How does an antibody grip a surface where nonpolar side chains lie among charges, amides and exposed backbone? The site on this SH3 domain-containing protein from an unclassified Scytonema presents that problem.

Target sequence: MLGCPQYDTWYVFKNHVDIQPETSGSIAEVLVINAPSGLNVREQADTSARELGKIPNGSKVYVYGEGKDNDGLRWIQVKSNNWVASNGWVATEYLKILSVR

Starting antibody Fv: VH: EVQLVESGGGLVQPGGSLRLSCAASGYDFNLGAINWVRQAPGKGLEWVGWIFTLRRKPTYAADFKRRFTFSLDTSKSTAYLQMNSLRAEDTAVYYCAKDLLPYSYDDDDFIVWGQGTLVTVSS VL: DIQLTQSPSSLSASVGDRVTITCSASQDVSILLNWYQQKPGKAPKVLIYFADKLQSGVPSRFSGSGSGTDFTLTISSLQPEDFATYYCQQTAYLPRTFGQGTKVEIK

Backbone model:
């Protein structure tokens, strides 16, 4: 969990450039919109699933994997981030795509 | 071309009721939210509320939630604003507006307002 | 409710002038701020969304900047068709709120 070995091989490159955080595996960067109380992150792609936390409105996050349709909604995965320490599912109706990878 | 067209405004007496329509075209009406905004003569803009079209979930600004109701007819791509117990201070041009569409791959998405419809509440 | 305060409330300017309008929010709204132009008898027209994104079809002389609580709309060289009232709007919290407006008049 702490101290991932694969980042040790990148120390040499940090001395010469501004290194941006790795976002590999994401399919898009999105903006949370229209969620004034925050965007629920759920354990499953399901409106009755346990809530893991909320991502604040106006936050930028990355989304991963393929979408899933359930409960009349479209869901997409987020990975652990500054607001929610677990991977989880969010409803796409509260997201605006900023860029596609 | 995306368009929103309001209708149903007019003169109504205090205590009366009026239903405004917002006919949408040029995009998938099932996506996103329709906002209602009003502007009293010579005044600024005031958000009345919104309704998400897929979930049919309305939210009202506090001053309106007892007297105003949003509804939808998705077969006609139309949103409605029912106004009851109208007062002189409800006199305004009423606009509907389309928000940016959620989780869209369409780079041409933009915010669109209708032309507005005037409601006058007067004896 | 989030109060948006625009400055100035009105200004007089000549064609070709650089015009700057500010919008100050009573709390952090992130980048969820729009700018609108409104001419008499017309609906508001979006110029800028997400603080700095220019709406398609809006002339490049319009630009927006800011994040959090302090935002700016700039018109780099004022044109005759730019005489109007300008509003900011925050979309981060409910109720959505607008600034009081800034009227730009010909000198």
């Amino acid at each position: 969990m702490l101290g991932c070995p694969q980042y040790d091989t990148w120390y040499v490159f940090k001395n010469h450039v501004d290194i941006q955080p790795e976002t590999s595996g994401s399919i898009a960067e999105v903006l949370v919109i229209n969620a004034p109380s925050g965007l629920n992150v759920r354990e499953q792609a399901d409106t009755s699933a346990r809530e893991l936390g909320k991502i604040p409105n106006g936050s930028k996050v990355y989304v991963y994997g393929e979408g899933k349709d359930n409960d009349g909604l479209r869901w997409i995965q987020v990975k652990s981030n500054n607001w929610v320490a677990s991977n989880g599912w969010v409803a796409t109706e509260y997201l605006k795509i900023l860029s596609v990878r | 071309e995306v368009q929103l067209v309001e209708s149903g405004g007019g003169l109504v007496q205090p205590g009366g009721s009026l239903r405004l329509s917002c006919a949408a075209s040029g995009y998938d009406f099932n996506l996103g939210a329709i906002n209602w905004v009003r502007q009293a003569p010579g005044k600024g803009l005031e958000w009345v509320g919104w309704i998400f079209t897929l979930r049919r979930k309305p939210t009202y600004a506090a001053d309106f939630k007892r007297r105003f109701t949003f509804s939808l007819d998705t077969s006609k791509s139309t949103a409605y604003l029912q106004m009851n117990s109208l007062r002189a201070e409800d006199t305004a041009v009423y606009y509907c507006a389309k928000d940016l569409l959620p989780y869209s791959y369409d780079d041409d998405d933009f915010i669109v307002w209708g032309q507005g419809t005037l409601v006058t509440v007067s004896s | 409710d989030i109060q948006l305060t625009q400055s100035p409330s009105s200004l007089s300017a000549s064609v070709g002038d650089r015009v700057t309008i500010t919008c100050s929010a009573s709390q952090d709204v992130s980048i969820l701020l729009n700018w609108y132009q409104q001419k008499p008898g017309k609906a508001p027209k979006v110029l800028i969304y997400f603080a700095d994104k220019l709406q398609s079809g809006v002339p490049s002389r319009f630009s927006g900047s800011g994040s959090g609580t302090d935002f700016t709309l700039t018109i780099s060289s004022l044109q005759p068709e730019d005489f109007a009232t300008y509003y900011c709007q925050q979309t981060a919290y409910l109720p959505r709120t607008f600034g009081q407006g800034t009227k730009v008049e010909i000198k």

All structures and outcomes here are computed predictions, untested by experiment. HC and LC mark the binder's heavy and light chains, and numbering runs sequentially along each chain.

Initially, the third HC loop lies along target Leu95, Lys96 and Ile97, the second meets target Asn34 and Glu93, and the LC covers target Leu31, Asn57 and Gly58. Each step is compared with the template, the best design so far.

What does HC Tyr103Phe + Ser104Thr do?

Prediction: The pair is expected to stabilize the complex and is carried forward. HC Phe103 keeps the backbone hydrogen bond to target Leu95 and adds packing against target Trp10. HC Thr104 hydrogen-bonds to target Lys96 and Ile97, which serine only grazed. Either substitution could supply the gain.

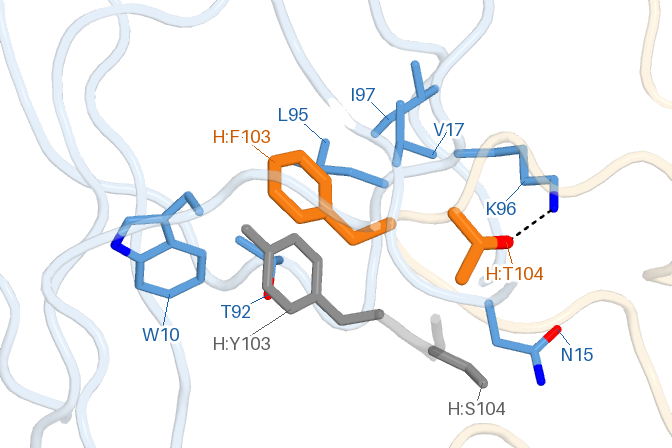
HC Tyr103Phe + Ser104Thr near target Trp10, Lys96 and Ile97, with old side chains gray, new ones orange and target residues blue. Dashes in these pictures mark polar contacts in a single prediction; the discussion ignores those that don't recur across predictions.

What follows from HC Phe103Tyr + Thr104Ser + Tyr105Asp?

Prediction: The modelled complex is greatly destabilized, and no reliable pose emerges. HC Tyr105 had rested on target Val17, Ile97 and Leu98. Only HC Asp105 distinguishes this variant from the start, suggesting that a carboxylate suits that nonpolar patch poorly.

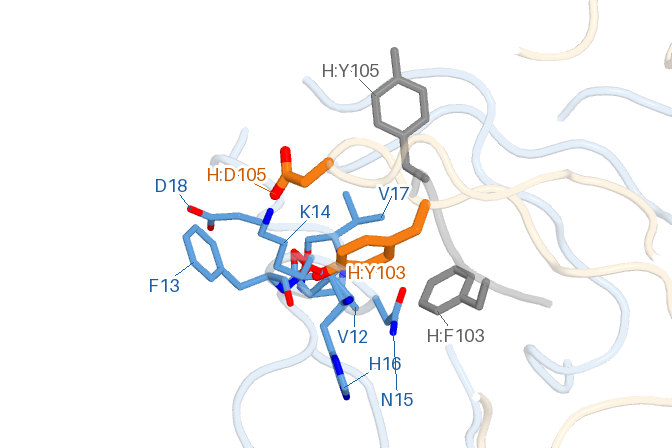
HC Phe103Tyr + Tyr105Asp, overlaid on the template's pose, near target Val12 through Asp18.

How does HC Phe103Met fare?

Prediction: It is expected to destabilize the complex. Methionine retains contact with target Thr92, Leu95 and Ile97 but loses Trp10. A flexible chain probably fills this space less well than a flat ring.

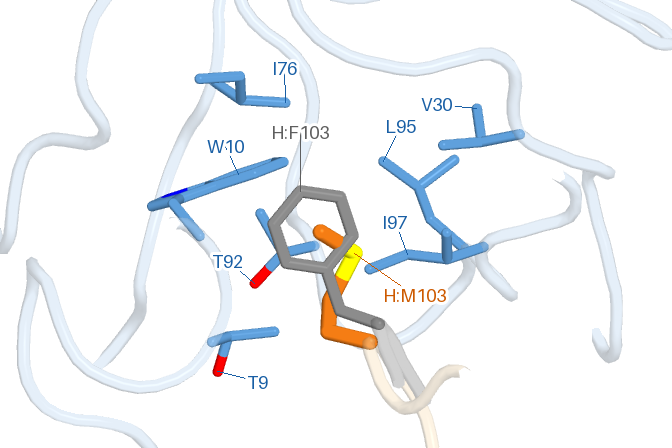
HC Phe103Met among target Trp10, Thr92, Leu95 and Ile97.

What about HC Leu54Phe + Asp99Asn + LC Ile31Pro?

Prediction: Strong destabilization is computed, with no dependable placement. LC Ile31 had packed against target Leu31, while the two HC residues only brushed target Glu93 and Asn34. Proline may distort its loop, but the effects cannot be separated.

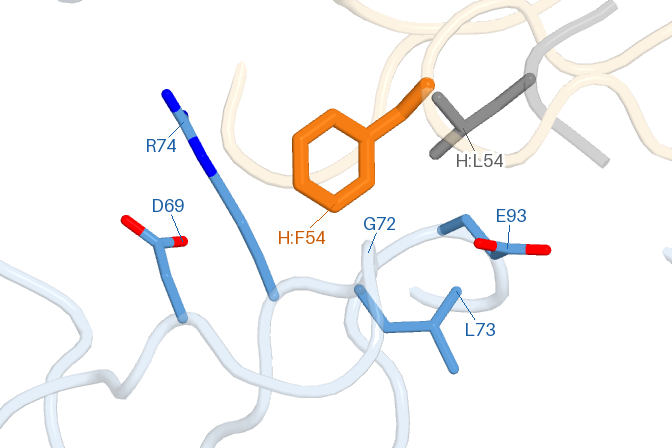
HC Leu54Phe near target Leu73, Arg74 and Glu93.

What happens with HC Ala33Val?

Prediction: Valine is predicted to stabilize the complex and joins the template. It only skims target Asn34, where alanine made no lasting contact. Nearby, HC Trp50 gains packing on target Pro36, HC Phe52 meets target Glu93, and HC Arg55 hydrogen-bonds to target Tyr94. The added bulk may help position these neighbours.

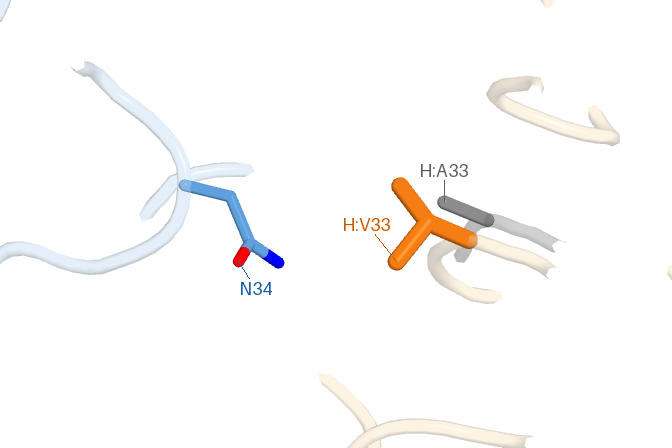
HC Ala33Val beside target Asn34.

What is the effect of HC Leu100Asp + LC Leu94Met?

Prediction: Together they greatly destabilize the modelled complex. HC Asp100 adds a salt bridge to target Lys96, which leucine simply lay against, and LC Met94 still meets target Pro36. These contacts do not explain the loss, though stripping water from a carboxylate may cost more than the bridge repays.

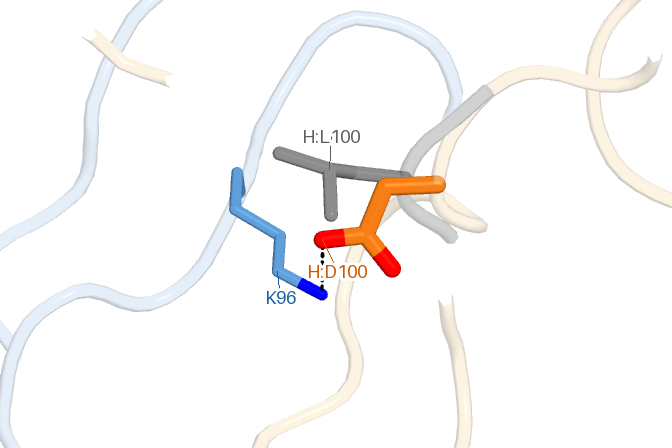
HC Leu100Asp beside target Lys96.

How does HC Phe103Leu compare?

Prediction: Leucine is computed to destabilize the complex. In this template, the ring touches target Trp10, Phe13, Ile76, Thr92, Leu95 and Ile97. Leucine keeps the backbone bond but packs only against target Thr92, and the binder shifts. Being nonpolar is apparently not enough here.

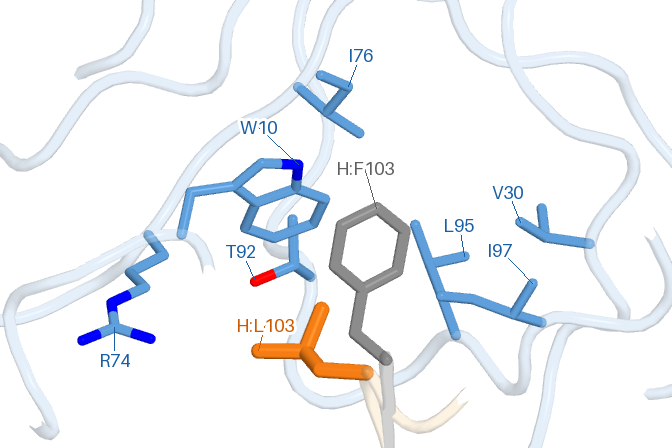
HC Phe103Leu among target Trp10, Ile76, Thr92 and Leu95.

What comes of HC Leu101Ile + Phe103Leu + LC Thr91Val?

Prediction: The complex is expected to be much less stable. HC Leu103 again loses most of the ring's packing, while HC Ile101 keeps its backbone bond to target Lys96 and LC Val91 stays at the edge of target Asn57. Elsewhere, HC Phe52 leaves target Glu93 and LC Phe50 leaves target Lys96, possibly deepening the loss.

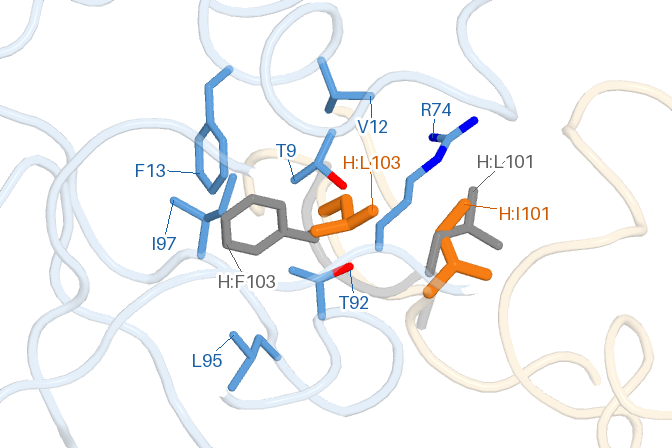
HC Leu101Ile + Phe103Leu near target Thr9, Thr92 and Leu95.

What does HC Leu31Phe + Tyr105Ala change?

Prediction: Computed stability is about the same, and the template stays. HC residue 31 loses target Thr9, while HC residue 105 trades target His16 and Val100 for Ile97. The large ring at HC 105 seems dispensable in this combination.

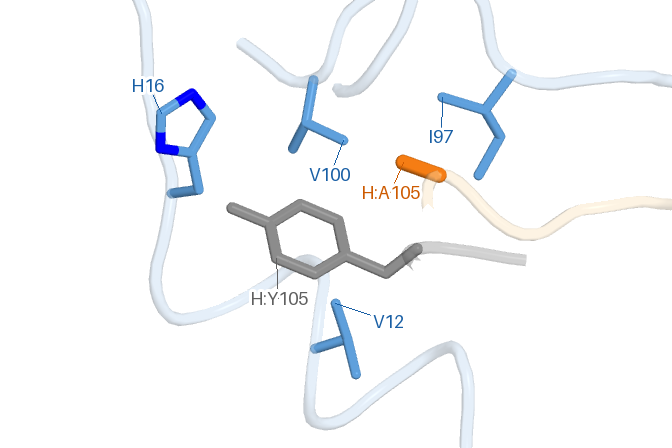
HC Tyr105Ala near target His16, Ile97 and Val100.

And HC Leu101Phe + LC Leu32Pro?

Prediction: This pair is expected to destabilize the complex severely, leaving its arrangement uncertain. HC Leu101 had bonded through its backbone to target Lys96, and LC Leu32 had covered target Asn57 and Gly58. Crowding by the ring or backbone strain from proline could be responsible.

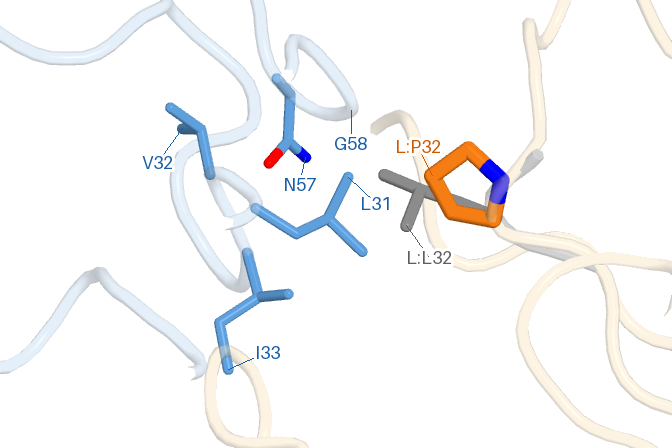
LC Leu32Pro, overlaid on the template's pose, near target Asn57 and Gly58.

Where does HC Trp50Leu + LC Ala92Ile + LC Tyr93His lead?

Prediction: The modelled complex is destabilized. HC Leu50 loses tryptophan's packing on target Asn34 and Pro36, and LC His93 gives up a faint contact with that proline. LC Ile92 adds packing on target Asn57, apparently too little to compensate.

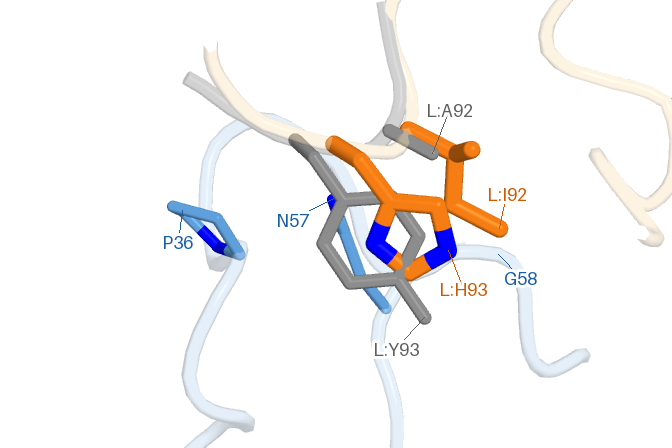
LC Ala92Ile + Tyr93His near target Pro36, Asn57 and Gly58.

What results from HC Tyr27Gln + Phe103Gly + Tyr105Lys?

Prediction: A large destabilization is computed, without a trustworthy pose. HC Tyr27 had no persistent target contact, whereas HC Tyr105 touched target His16 and Val100. Glycine removes the well-packed ring at HC 103, a plausible cause that this step does not isolate.

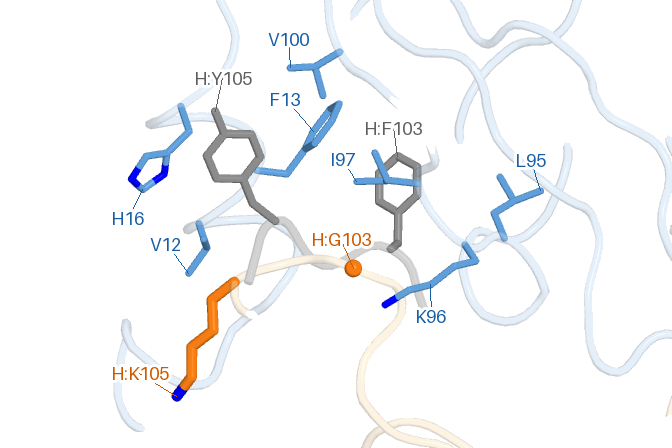
HC Phe103Gly + Tyr105Lys, overlaid on the template's pose, near target Phe13, His16 and Ile97.

How does the complex respond to HC Trp50Gln + LC Phe50Tyr?

Prediction: The substitutions are expected to destabilize it. LC Tyr50 preserves packing on target Leu31, Ile33 and Lys96, but HC Gln50 loses target Asn34 and Pro36. Removing tryptophan's broad face is again the likelier explanation.

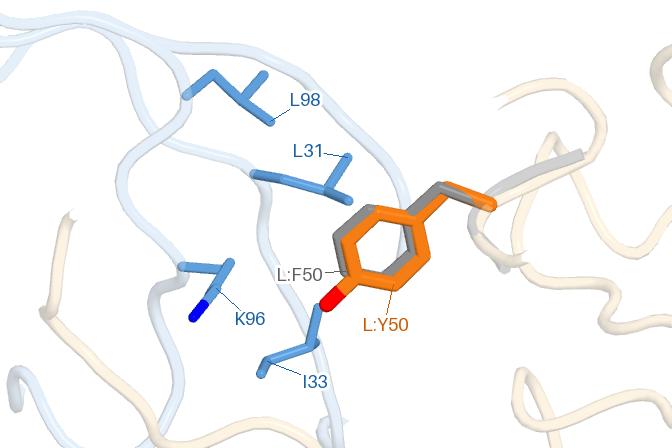
LC Phe50Tyr beside target Leu31, Ile33 and Lys96.

What about HC Asp28Asn + Phe103Tyr + Phe110Glu?

Prediction: The trio is computed to stabilize the complex and enters the template. HC residue 28 moves from target Tyr7 to Gln6, and HC Thr104 regains a hydrogen bond to target Lys96, lost when HC Val33 arrived. HC Tyr103 holds target Thr92, Leu95 and Ile97 but releases Trp10, Phe13 and Ile76. Neither residue at HC 110 steadily touches the target. The contacts offer no clear account of the gain.

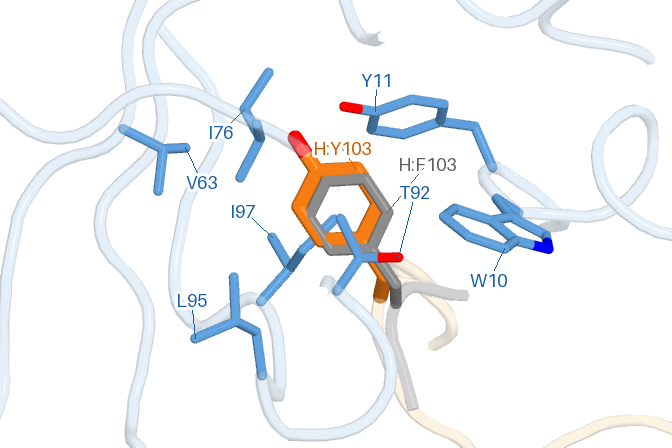
HC Phe103Tyr among target Trp10, Thr92, Leu95 and Ile97.

What does HC Arg55Phe + Tyr103Trp + Asp108Trp do?

Prediction: Modelled stability is essentially unchanged, so the template is retained. HC Trp103 reaches further, to target Thr9, Trp10, Phe13 and Ile76. However, HC Phe55 packs against target Glu93 without arginine's salt bridge, and HC Trp108 abandons the bridge to target Lys14. Added packing may offset lost charge pairing.

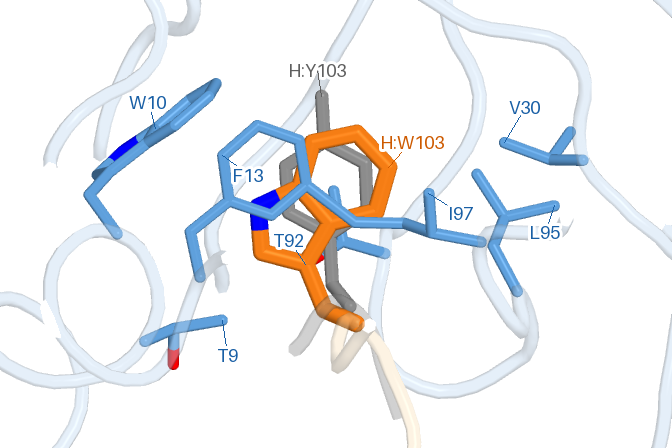
HC Tyr103Trp among target Thr9, Trp10, Phe13 and Ile97.

How does HC Asp99Ser + Leu101Gly fare?

Prediction: It is expected to destabilize the complex sharply. HC Ser99 loses a glancing contact with target Asn34, and HC Gly101 loses the backbone bond to target Lys96. The binder shifts, and HC Tyr103 stops packing on target Leu95. The original side chains may brace this loop.

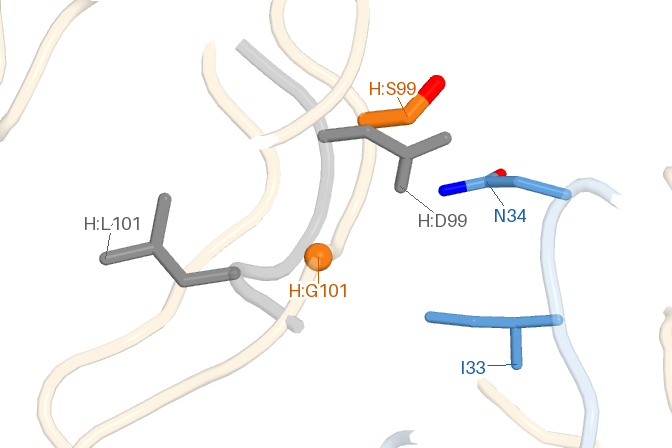
HC Asp99Ser + Leu101Gly near target Ile33 and Asn34.

The best design overall carries HC Asp28Asn + Ala33Val + Ser104Thr + Phe110Glu, with tyrosine restored at HC 103. Its complex is predicted to be far more stable than the starting one, with a confidently modelled interface.

Final sequence: VH: EVQLVESGGGLVQPGGSLRLSCAASGYNFNLGVINWVRQAPGKGLEWVGWIFTLRRKPTYAADFKRRFTFSLDTSKSTAYLQMNSLRAEDTAVYYCAKDLLPYTYDDDDEIVWGQGTLVTVSS VL: DIQLTQSPSSLSASVGDRVTITCSASQDVSILLNWYQQKPGKAPKVLIYFADKLQSGVPSRFSGSGSGTDFTLTISSLQPEDFATYYCQQTAYLPRTFGQGTKVEIK

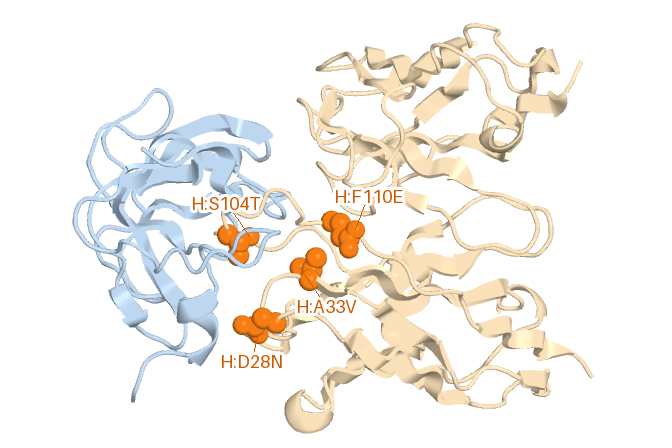
The final complex, with the target pale blue, the binder pale orange and side chains that differ from the start as orange spheres.

The predictions favor an aromatic ring at HC 103, packed against target Thr92, Leu95 and Ile97, with its backbone bonded to that leucine. Around it, HC Leu101, Thr104 and Asp109 engage target Lys96. They also favor valine at HC 33 and, judging from combined substitutions, tryptophan at HC 50 over target Asn34 and Pro36. Nonpolar LC Ile31, Leu32 and Phe50 cover the adjoining surface, while HC Arg55 and Asp108 supply salt bridges that may be exchangeable for packing.

They disfavor methionine or leucine at HC 103. With less certainty, because these came in combinations, they also disfavor glycine at HC 101 or 103, proline at LC 31 or 32, aspartate at HC 100 and charge at HC 105.